The target was the CRISPR-associated protein Cse3 from Actinomycetes. Its site combined helix, strand and loop surfaces, with nonpolar side chains lying among charged ones, and the binder was a 112-residue nanobody.

Target sequence: MYLTRAYLNPRRQGAIKLLGNPRALHALIMGCFPDQPPTPPGQTPPRVLWRLDADDVRRPVLWTVSPTRPDYTQLIEDAGWPAAQTPQWESKPYTPLLDRIETGQRYAFRLTASPTYRTASPAPDQRGRRLPHTTARHQLRWLTDKALKHGFTIPPAGAPDDIGPDGEVPLRLQLRHRGKNTFGKRDHKDKPIRVALTTATYEGALDVTDPQALRALLTTGIGQGRAYGCGLLTLARLNK

Starting binder sequence: EVQLVESGGGLVQAGGSLRLSCVASGITVRTHQLAWYRQPPGNERDWVATIKGDLKGVADSVKGRFTVSRDNAKNTLYLQMNSLEPEDTATYYCWDWDSRIWGQGTLVTVSS

Modelled complex:
């Protein structure tokens, strides 16, 4: 497993096309794996997770977690800073970080996800529709409801007597960005359907409850929309 | 009215045992995600243990020494604390994730 960081230049036409089109960025990323063996017919390709962090609009950051090292040389030539004197992309083995995760540790984290729910089943042999959570309250609840199964909890914020407007103690969790995309795709019968991709970017703190479950999350992702840069949770050291 | 009321704290010698209780009202411990946190003097609240249904988690610093459990008939969450060390000295809090309510805390002091 490898964790890779790449810097994009939003002033370049190659980057503008990628930043505005998650499907195009996904296709480009998947083409950057020269050491990946061909996927046998009828098998699923290895899972690649990515996330685009654009808080600094002058220098977006692409994060990738993948089974093999990407070669981002062409990505930087087309959409990055190829003349920069400092490295514009770097891969590191991810396993050493994953192996250090222990129960009870507290980390800062960031996640861009597509929080969804399913409507009631219309028939016993049919699934309900998948719809996005569109309010901040539901988007926050989506992550907190999934956390324990994925090996973490989100600590409460503030002093014991700090109470939010609704009489609830706030969590060390906030939404940094919220986005919405609607696009067409085809179902398993090749029929066109409309899909809404609502994204939420979370930042906060987490306490590790199950290191194995959290390692699985960090490498396989959470929720829907992985082909659109959703589901990659990353950890950072929490400064007190 | 959701209330969580902790009890069972006190002074104990190193190597001793205590059992903390958290009696809940206005919620059911059977279905809620509940936790024990502790706040050592001058520090932030640290996660100790969590229980939800059949899922349990216990921090490595207390694994093998502390056990989280519940009694659904008494609507009570427990923390059994064995082989106590001076580093376990803290105020222990019960926390309900679903209602986002703290208990008042119970002080545990472990003397060397």
């Amino acid at each position: 497993m490898y964790l890779t960081r790449a810097y994009l230049n939003p002033r370049r036409q190659g980057a503008i096309k990628l930043l505005g089109n998650p499907r195009a960025l996904h296709a480009l990323i998947m083409g950057c794996f020269p050491d990946q063996p061909p996927t046998p017919p009828g098998q699923t390709p290895p899972r690649v997770l990515w996330r685009l962090d654009a808080d600094d609009v002058r220098r977006p950051v692409l994060w990738t977690v993948s089974p093999t090292r990407p070669d981002y040389t062409q990505l930087i030539e087309d959409a990055g800073w190829p003349a920069a004197q400092t490295p514009q992309w770097e891969s590191k083995p991810y396993t050493p970080l994953l192996d250090r995760i222990e129960t009870g540790q507290r980390y800062a984290f960031r996640l861009t996800a597509s929080p969804t729910y399913r409507t009631a089943s219309p028939a016993p042999d049919q699934r309900g529709r998948r719809l996005p959570h569109t309010t901040a309250r539901h988007q926050l609840r989506w992550l907190t409801d999934k956390a324990l199964k994925h090996g973490f909890t989100i600590p409460p914020a503030g002093a014991p007597d700090d109470i939010g407007p609704d009489g609830e103690v706030p969590l060390r969790l906030q939404l940094r960005h919220r986005g919405k995309n609607t696009f067409g795709k085809r179902d398993h019968k090749d029929k066109p359907i409309r899909v809404a991709l609502t994204t939420a970017t979370y930042e906060g703190a987490l306490d590790v409850t199950d290191p194995q479950a959290l390692r699985a999350l960090l490498t396989t992702g959470i929720g829907q929309g992985r082909a659109y840069g959703c589901g990659l949770l990353t950890l950072a050291r929490l400064n007190k | 009215e959701v209330q969580l009321v902790e009890s069972g704290g006190g002074l104990v010698q190193a190597g001793g045992s205590l059992r903390l209780s958290c009696v809940a009202s206005g919620i059911t411990v059977r279905t809620h995600q509940l936790a024990w946190y502790r706040q050592p003097p001058g520090n932030e609240r640290d996660w100790v243990a969590t229980i939800k249904g059949d899922l349990k988690g216990v921090a490595d610093s207390v694994k093998g020494r502390f056990t989280v459990s519940r009694d659904n008939a008494k609507n009570t969450l427990y923390l059994q604390m064995n082989s106590l060390e001076p580093e376990d000295t803290a105020t222990y809090y019960c926390w309900d994730w679903d209602s986002r309510i703290w208990g008042q805390g119970t002080l545990v002091t472990v003397s060397s």

Residues are numbered sequentially along each chain, not by an antibody convention. All structures and binding effects described here were predicted by computation, and none was measured. Each variant was made from the working design, the best design up to that point.

The first variant combined Arg100Leu and Ile101Val in the binder's CDR3. Arg100 had rested against target Glu168 and Leu171 and shared a backbone hydrogen bond with Val169, while Ile101 had no steady contact. With both edits present, the binder's hold was predicted to loosen. No reliable bound arrangement emerged, so the loss of arginine's contacts was only a possible cause.

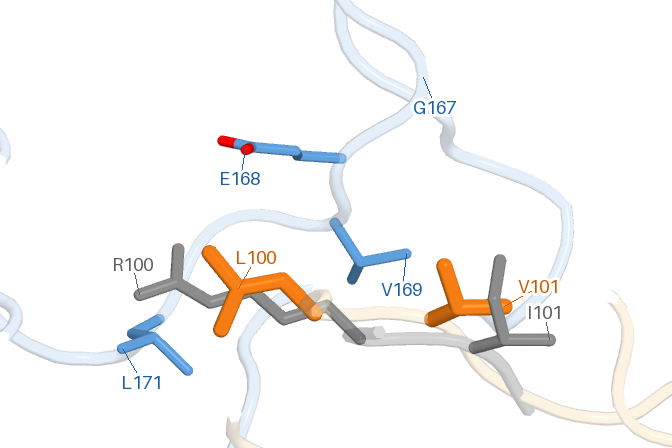
Arg100Leu and Ile101Val are shown near target Glu168, Val169 and Leu171, with old side chains gray, new ones orange and target residues blue. The close-ups each come from a single predicted structure, whose polar contacts are dashed; the text follows the consensus of the predictions, so the two can differ.

Leu55Met in CDR2 was paired with Trp97Gln in CDR3. Leu55 had touched target Leu148, on a helix, and Trp97 had touched Thr153, in a loop. The computed verdict was stabilizing for binding, and both edits entered the working design. Met55 reached target Lys149 as well as Leu148, while Gln97 grazed Thr144, Ile154 and Leu171. Neither edit could be credited alone.

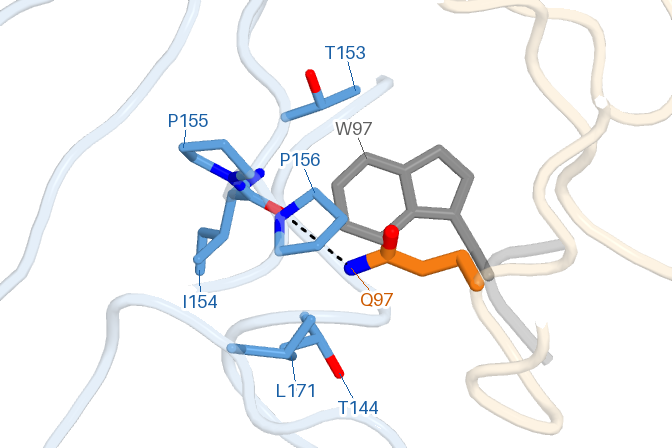
Trp97Gln is shown among target Thr144, Thr153, Ile154 and Leu171.

Ser99Thr added a methyl group to a CDR3 residue that only brushed target Glu168. It likely made the binder neither tighter nor looser, and was not kept. Threonine made the same faint contact, suggesting that the methyl had little to press against.

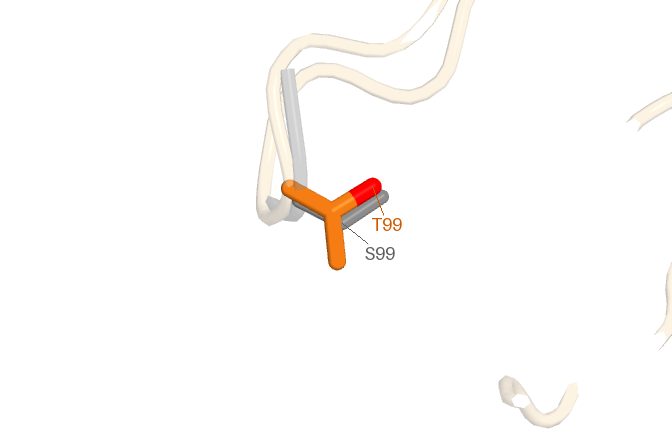
Ser99Thr is shown with no target residue close enough to draw.

Gln97Val replaced the CDR3 glutamine that lightly touched target Thr144, Ile154 and Leu171. Judged against the working design, the modelled hold was looser. Valine found no steady partner, and binder Gln33 and Lys52 lost their packing against target Leu148, although Lys52 gained a hydrogen bond to the Asp145 backbone. A short, branched side chain probably lacked the reach this position needed.

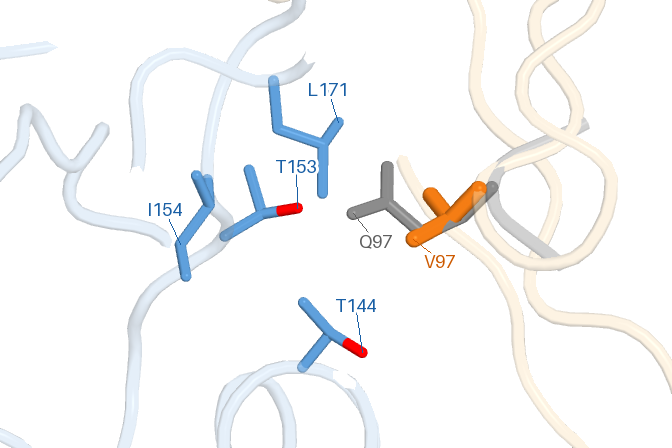
Gln97Val is shown with target Thr144, Ile154 and Leu171.

Lys52Tyr altered a CDR2 residue lying against target Leu148. With tyrosine present, the hold was predicted to loosen. The ring still met Leu148, and binder Arg100 gained packing against target Val169, but binder Gln33 lost its Leu148 contact. The rigid ring may have shared that leucine less readily than flexible lysine.

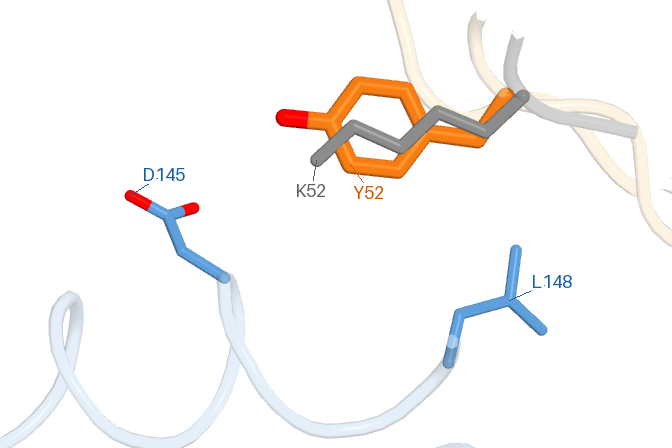
Lys52Tyr is shown beside target Asp145 and Leu148.

Thr28Ala shortened a CDR1 residue with no steady target contact. The computed verdict was neutral for binding, and Thr28 stayed. Alanine also made no contact, as expected of a position outside the interface.

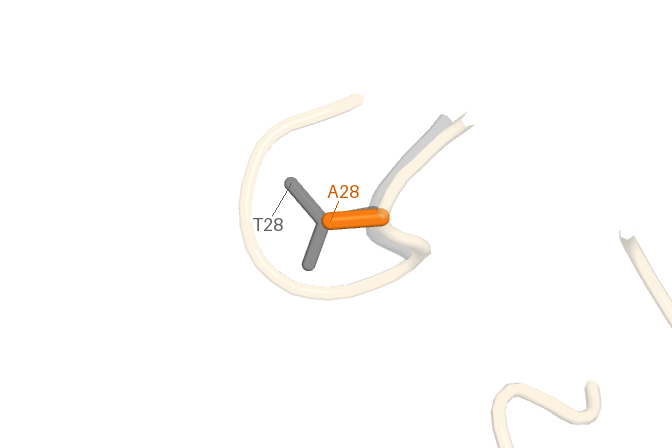
Thr28Ala is shown with no target residue within drawing range.

Met55Ile came together with Asp98Asn in CDR3. Met55 had lain against target Leu148 and Lys149, and Asp98 had sat near the similarly charged Asp145. The pair likely made the binder neither tighter nor looser, and was set aside. Isoleucine kept both contacts, while asparagine removed the like-charge pairing and made no steady contact. Either both effects were small or they offset each other.

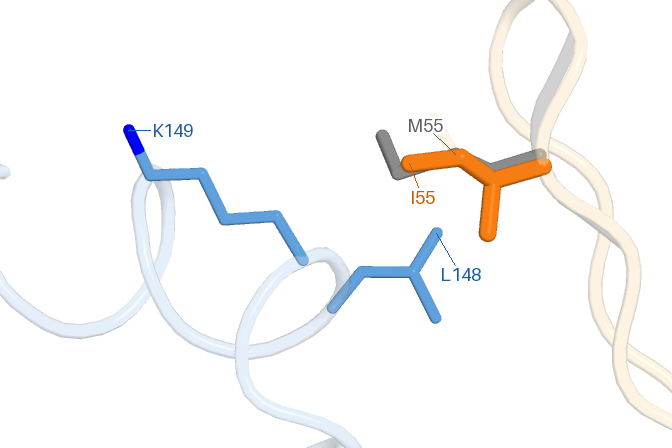
Met55Ile is shown against target Leu148 and Lys149.

Met55Phe put an aromatic ring in place of the methionine touching target Leu148 and Lys149. Compared with the working design, the predicted hold was firmer, and Phe55 was carried forward. Phenylalanine contacted only Leu148, so the gain probably reflected a better fit between a flat, nonpolar ring and the leucine.

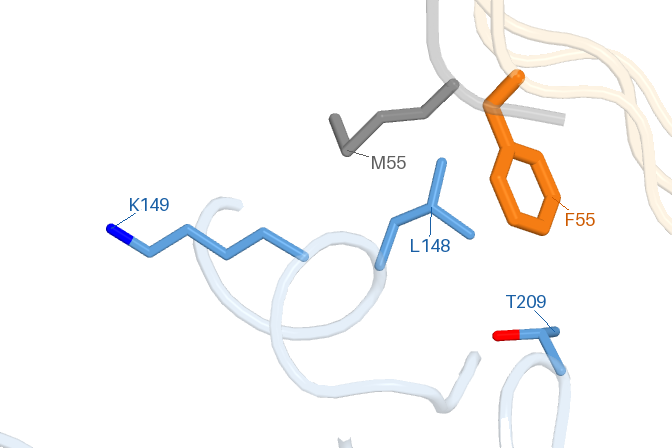
Met55Phe is shown with target Leu148, Lys149 and Thr209.

Gly57Lys added a charged side chain at a CDR2 position that had no steady contact. With lysine present, the hold was predicted to stay about the same, so glycine remained. Lys57 grazed target Thr209, while binder Asp60 lost a hydrogen bond to target Thr103, an exchange of apparently little net value.

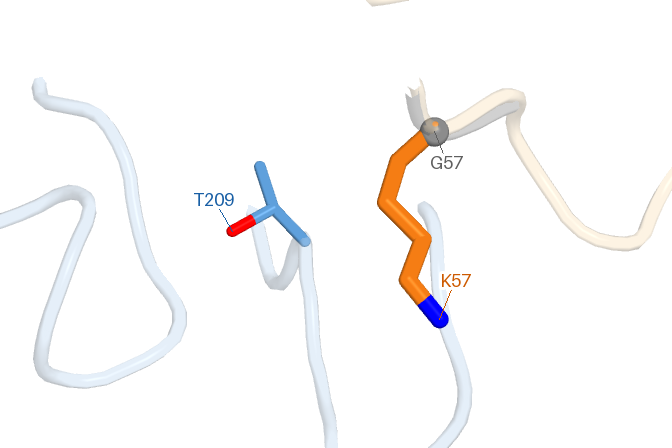
Gly57Lys is shown near target Thr209.

Gln33Trp in CDR1 was combined with Arg100Lys. Gln33 had touched target Leu148. Arg100, still against Glu168 and Leu171, by now formed a salt bridge with Glu168 and a hydrogen bond to the Val169 backbone. The computed verdict was destabilizing for binding. Trp33 reached target Leu148 and Thr153, while Lys100 kept the packing and a backbone hydrogen bond but lacked the salt bridge. Lysine may have been a poor substitute for arginine's longer, forked side chain, though tryptophan's bulk could also have contributed.

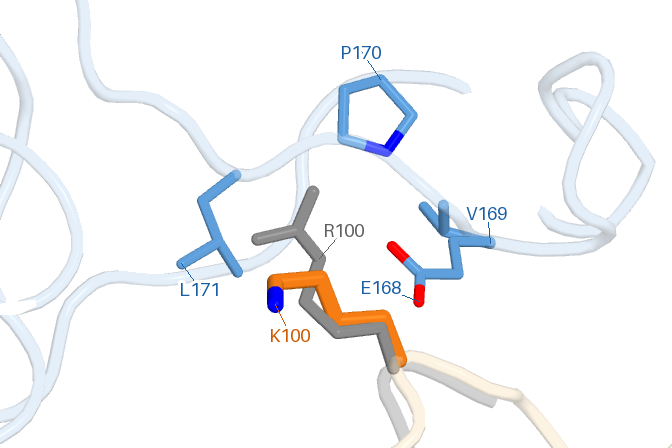
Arg100Lys is shown with target Glu168, Val169 and Leu171.

Phe55Gln and Ala59Arg both fell in CDR2. Phe55 had rested on target Leu148, and Ala59 had brushed Thr103 and Gly104. Together the edits likely made a looser binder. Arg59 packed against target Gly104 and hydrogen-bonded to its backbone, and binder Gln97 bonded to the target's Ile154 backbone, but Gln55 only skimmed Leu148 and Lys149. The new polar contacts apparently did not repay the lost nonpolar packing.

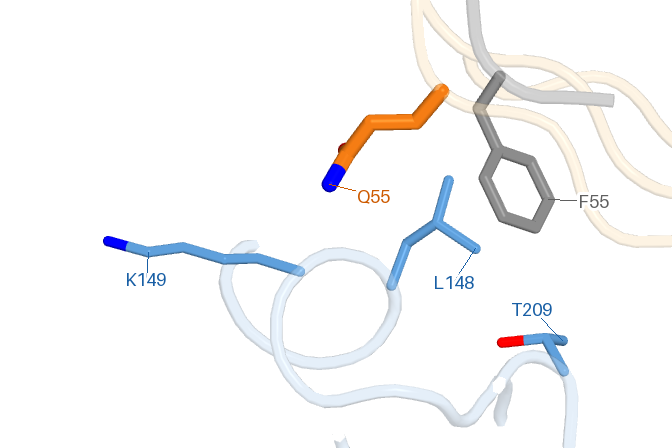
Phe55Gln is shown with target Leu148, Lys149 and Thr209.

Thr50Val in CDR2 was paired with Arg100Phe. Thr50 had touched target Leu148, and Arg100 had engaged Glu168, Val169 and Leu171. Judged against the working design, the modelled hold was looser. Val50 added target Thr209, and Phe100 lay against Arg141, Val169 and Leu171. The ring could supply neither arginine's salt bridge nor its side-chain hydrogen bonding, a plausible cause, although the edits were not separated.

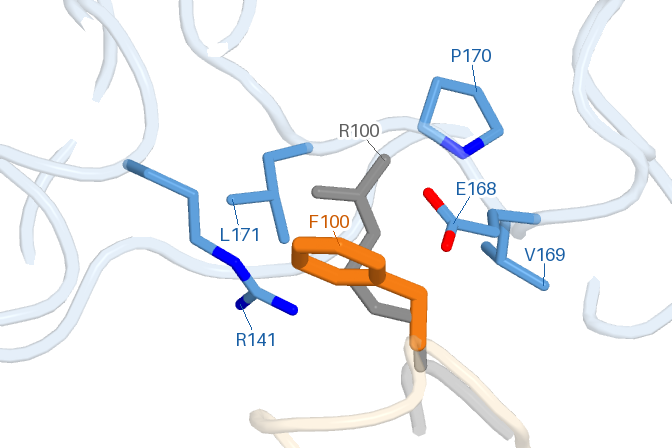
Arg100Phe is shown among target Arg141, Glu168, Val169 and Leu171.

Ile101Val was then made alone, trimming a CDR3 residue with no steady target contact. With valine present, the hold was predicted to tighten, and the edit joined the working design. Val101 made no steady contact either, but binder Phe55 now also reached target Thr209. The effect seemed indirect, and the contacts did not reveal how it arose. In hindsight, Arg100Leu was the likelier liability in the first variant.

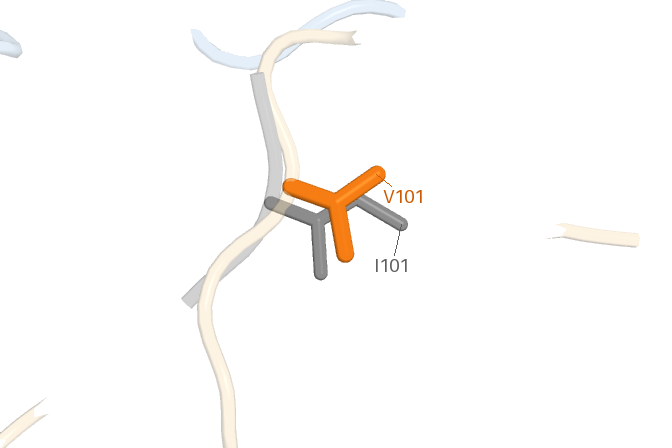
Ile101Val is shown with no target residue near enough to draw.

Ala59Val was combined with Trp95Arg in CDR3. Ala59 had grazed target Thr103 and Gly104, whereas Trp95 had nestled against Pro156, Val169 and Leu171. The computed verdict was strongly destabilizing for binding. The complex could not be modelled with confidence. Placing a charge on that nonpolar patch was the more plausible cause, but Val59 could not be excluded.

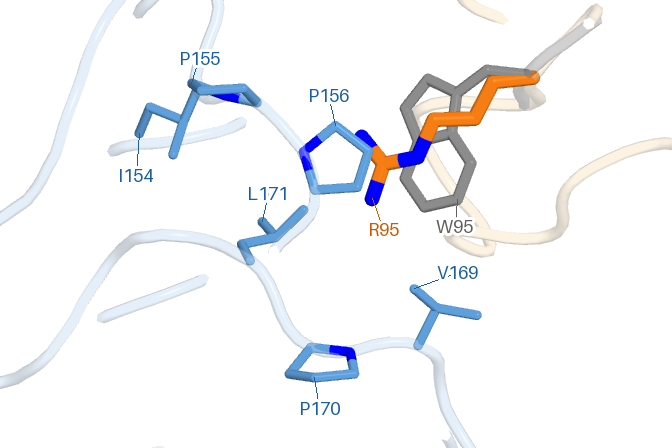
Trp95Arg, laid onto the earlier design's pose, is shown with target Pro156, Val169 and Leu171.

Thr50Ser and Phe55Tyr removed a methyl group and added a hydroxyl, respectively. Both old residues had touched target Leu148, and Phe55 had also met Thr209. The pair likely made a far looser binder. Both new residues kept Leu148, but Tyr55 traded Thr209 for Lys149. Binder Lys52 gained a salt bridge and a hydrogen bond with target Asp145, and binder Arg100 gained packing on Val169. However, framework Glu44 lost its salt bridges to target Arg106 and Arg172, and framework Arg45 lost its backbone hydrogen bond to Arg106. Small changes in CDR2 may have shifted the whole binder.

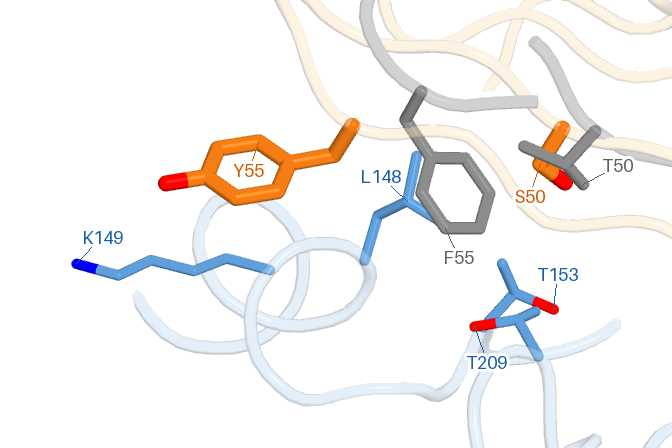
Phe55Tyr and Thr50Ser are shown with target Leu148, Lys149, Thr153 and Thr209.

Phe55Ile exchanged the ring touching target Leu148 and Thr209 for a branched side chain. Against the working design, the predicted hold was far looser. Isoleucine met Leu148 and Lys149 but not Thr209, suggesting that shape and reach mattered here in addition to nonpolar character.

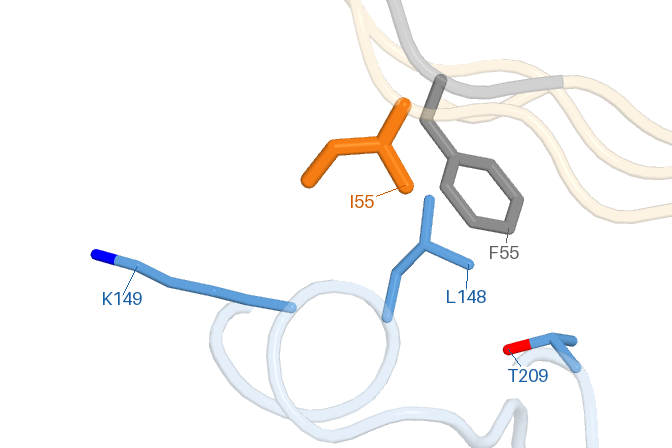
Phe55Ile is shown beside target Leu148, Lys149 and Thr209.

The best design overall carried Leu55Phe, Trp97Gln and Ile101Val, and was predicted to bind far better than the start, with a confidently modelled interface.

Final binder sequence: EVQLVESGGGLVQAGGSLRLSCVASGITVRTHQLAWYRQPPGNERDWVATIKGDFKGVADSVKGRFTVSRDNAKNTLYLQMNSLEPEDTATYYCWDQDSRVWGQGTLVTVSS

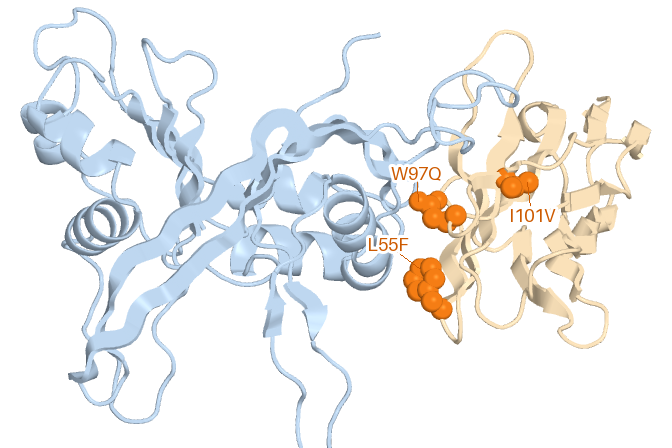
The final complex is shown with the target pale blue, the binder pale orange and the side chains that differ from the start as orange spheres.

The predictions favored a binder that covered two nonpolar areas of the target. Leu148 was surrounded by binder Gln33, Thr50, Lys52 and Phe55, whose ring also reached target Thr209. The patch of Pro156, Val169 and Leu171 took the aromatic side chain of binder Trp95, with Tyr37 and Trp102 alongside. In CDR3, the preferred residues were arginine at 100 for its salt bridge to target Glu168, glutamine at 97, which in the final model hydrogen-bonded to the target's Ile154 backbone, and valine at 101. Unedited binder residues completed the interface: Glu44 paired with target Arg106 and Arg172, Arg45 bonded to Arg106, and Trp47 and Asp60 met the region around Thr103.

The predictions disfavored isoleucine in place of Phe55, tyrosine at 52 and valine at 97. On the less direct evidence of paired edits, they also argued against polar groups at 55, a charge at 95 and replacement of Arg100.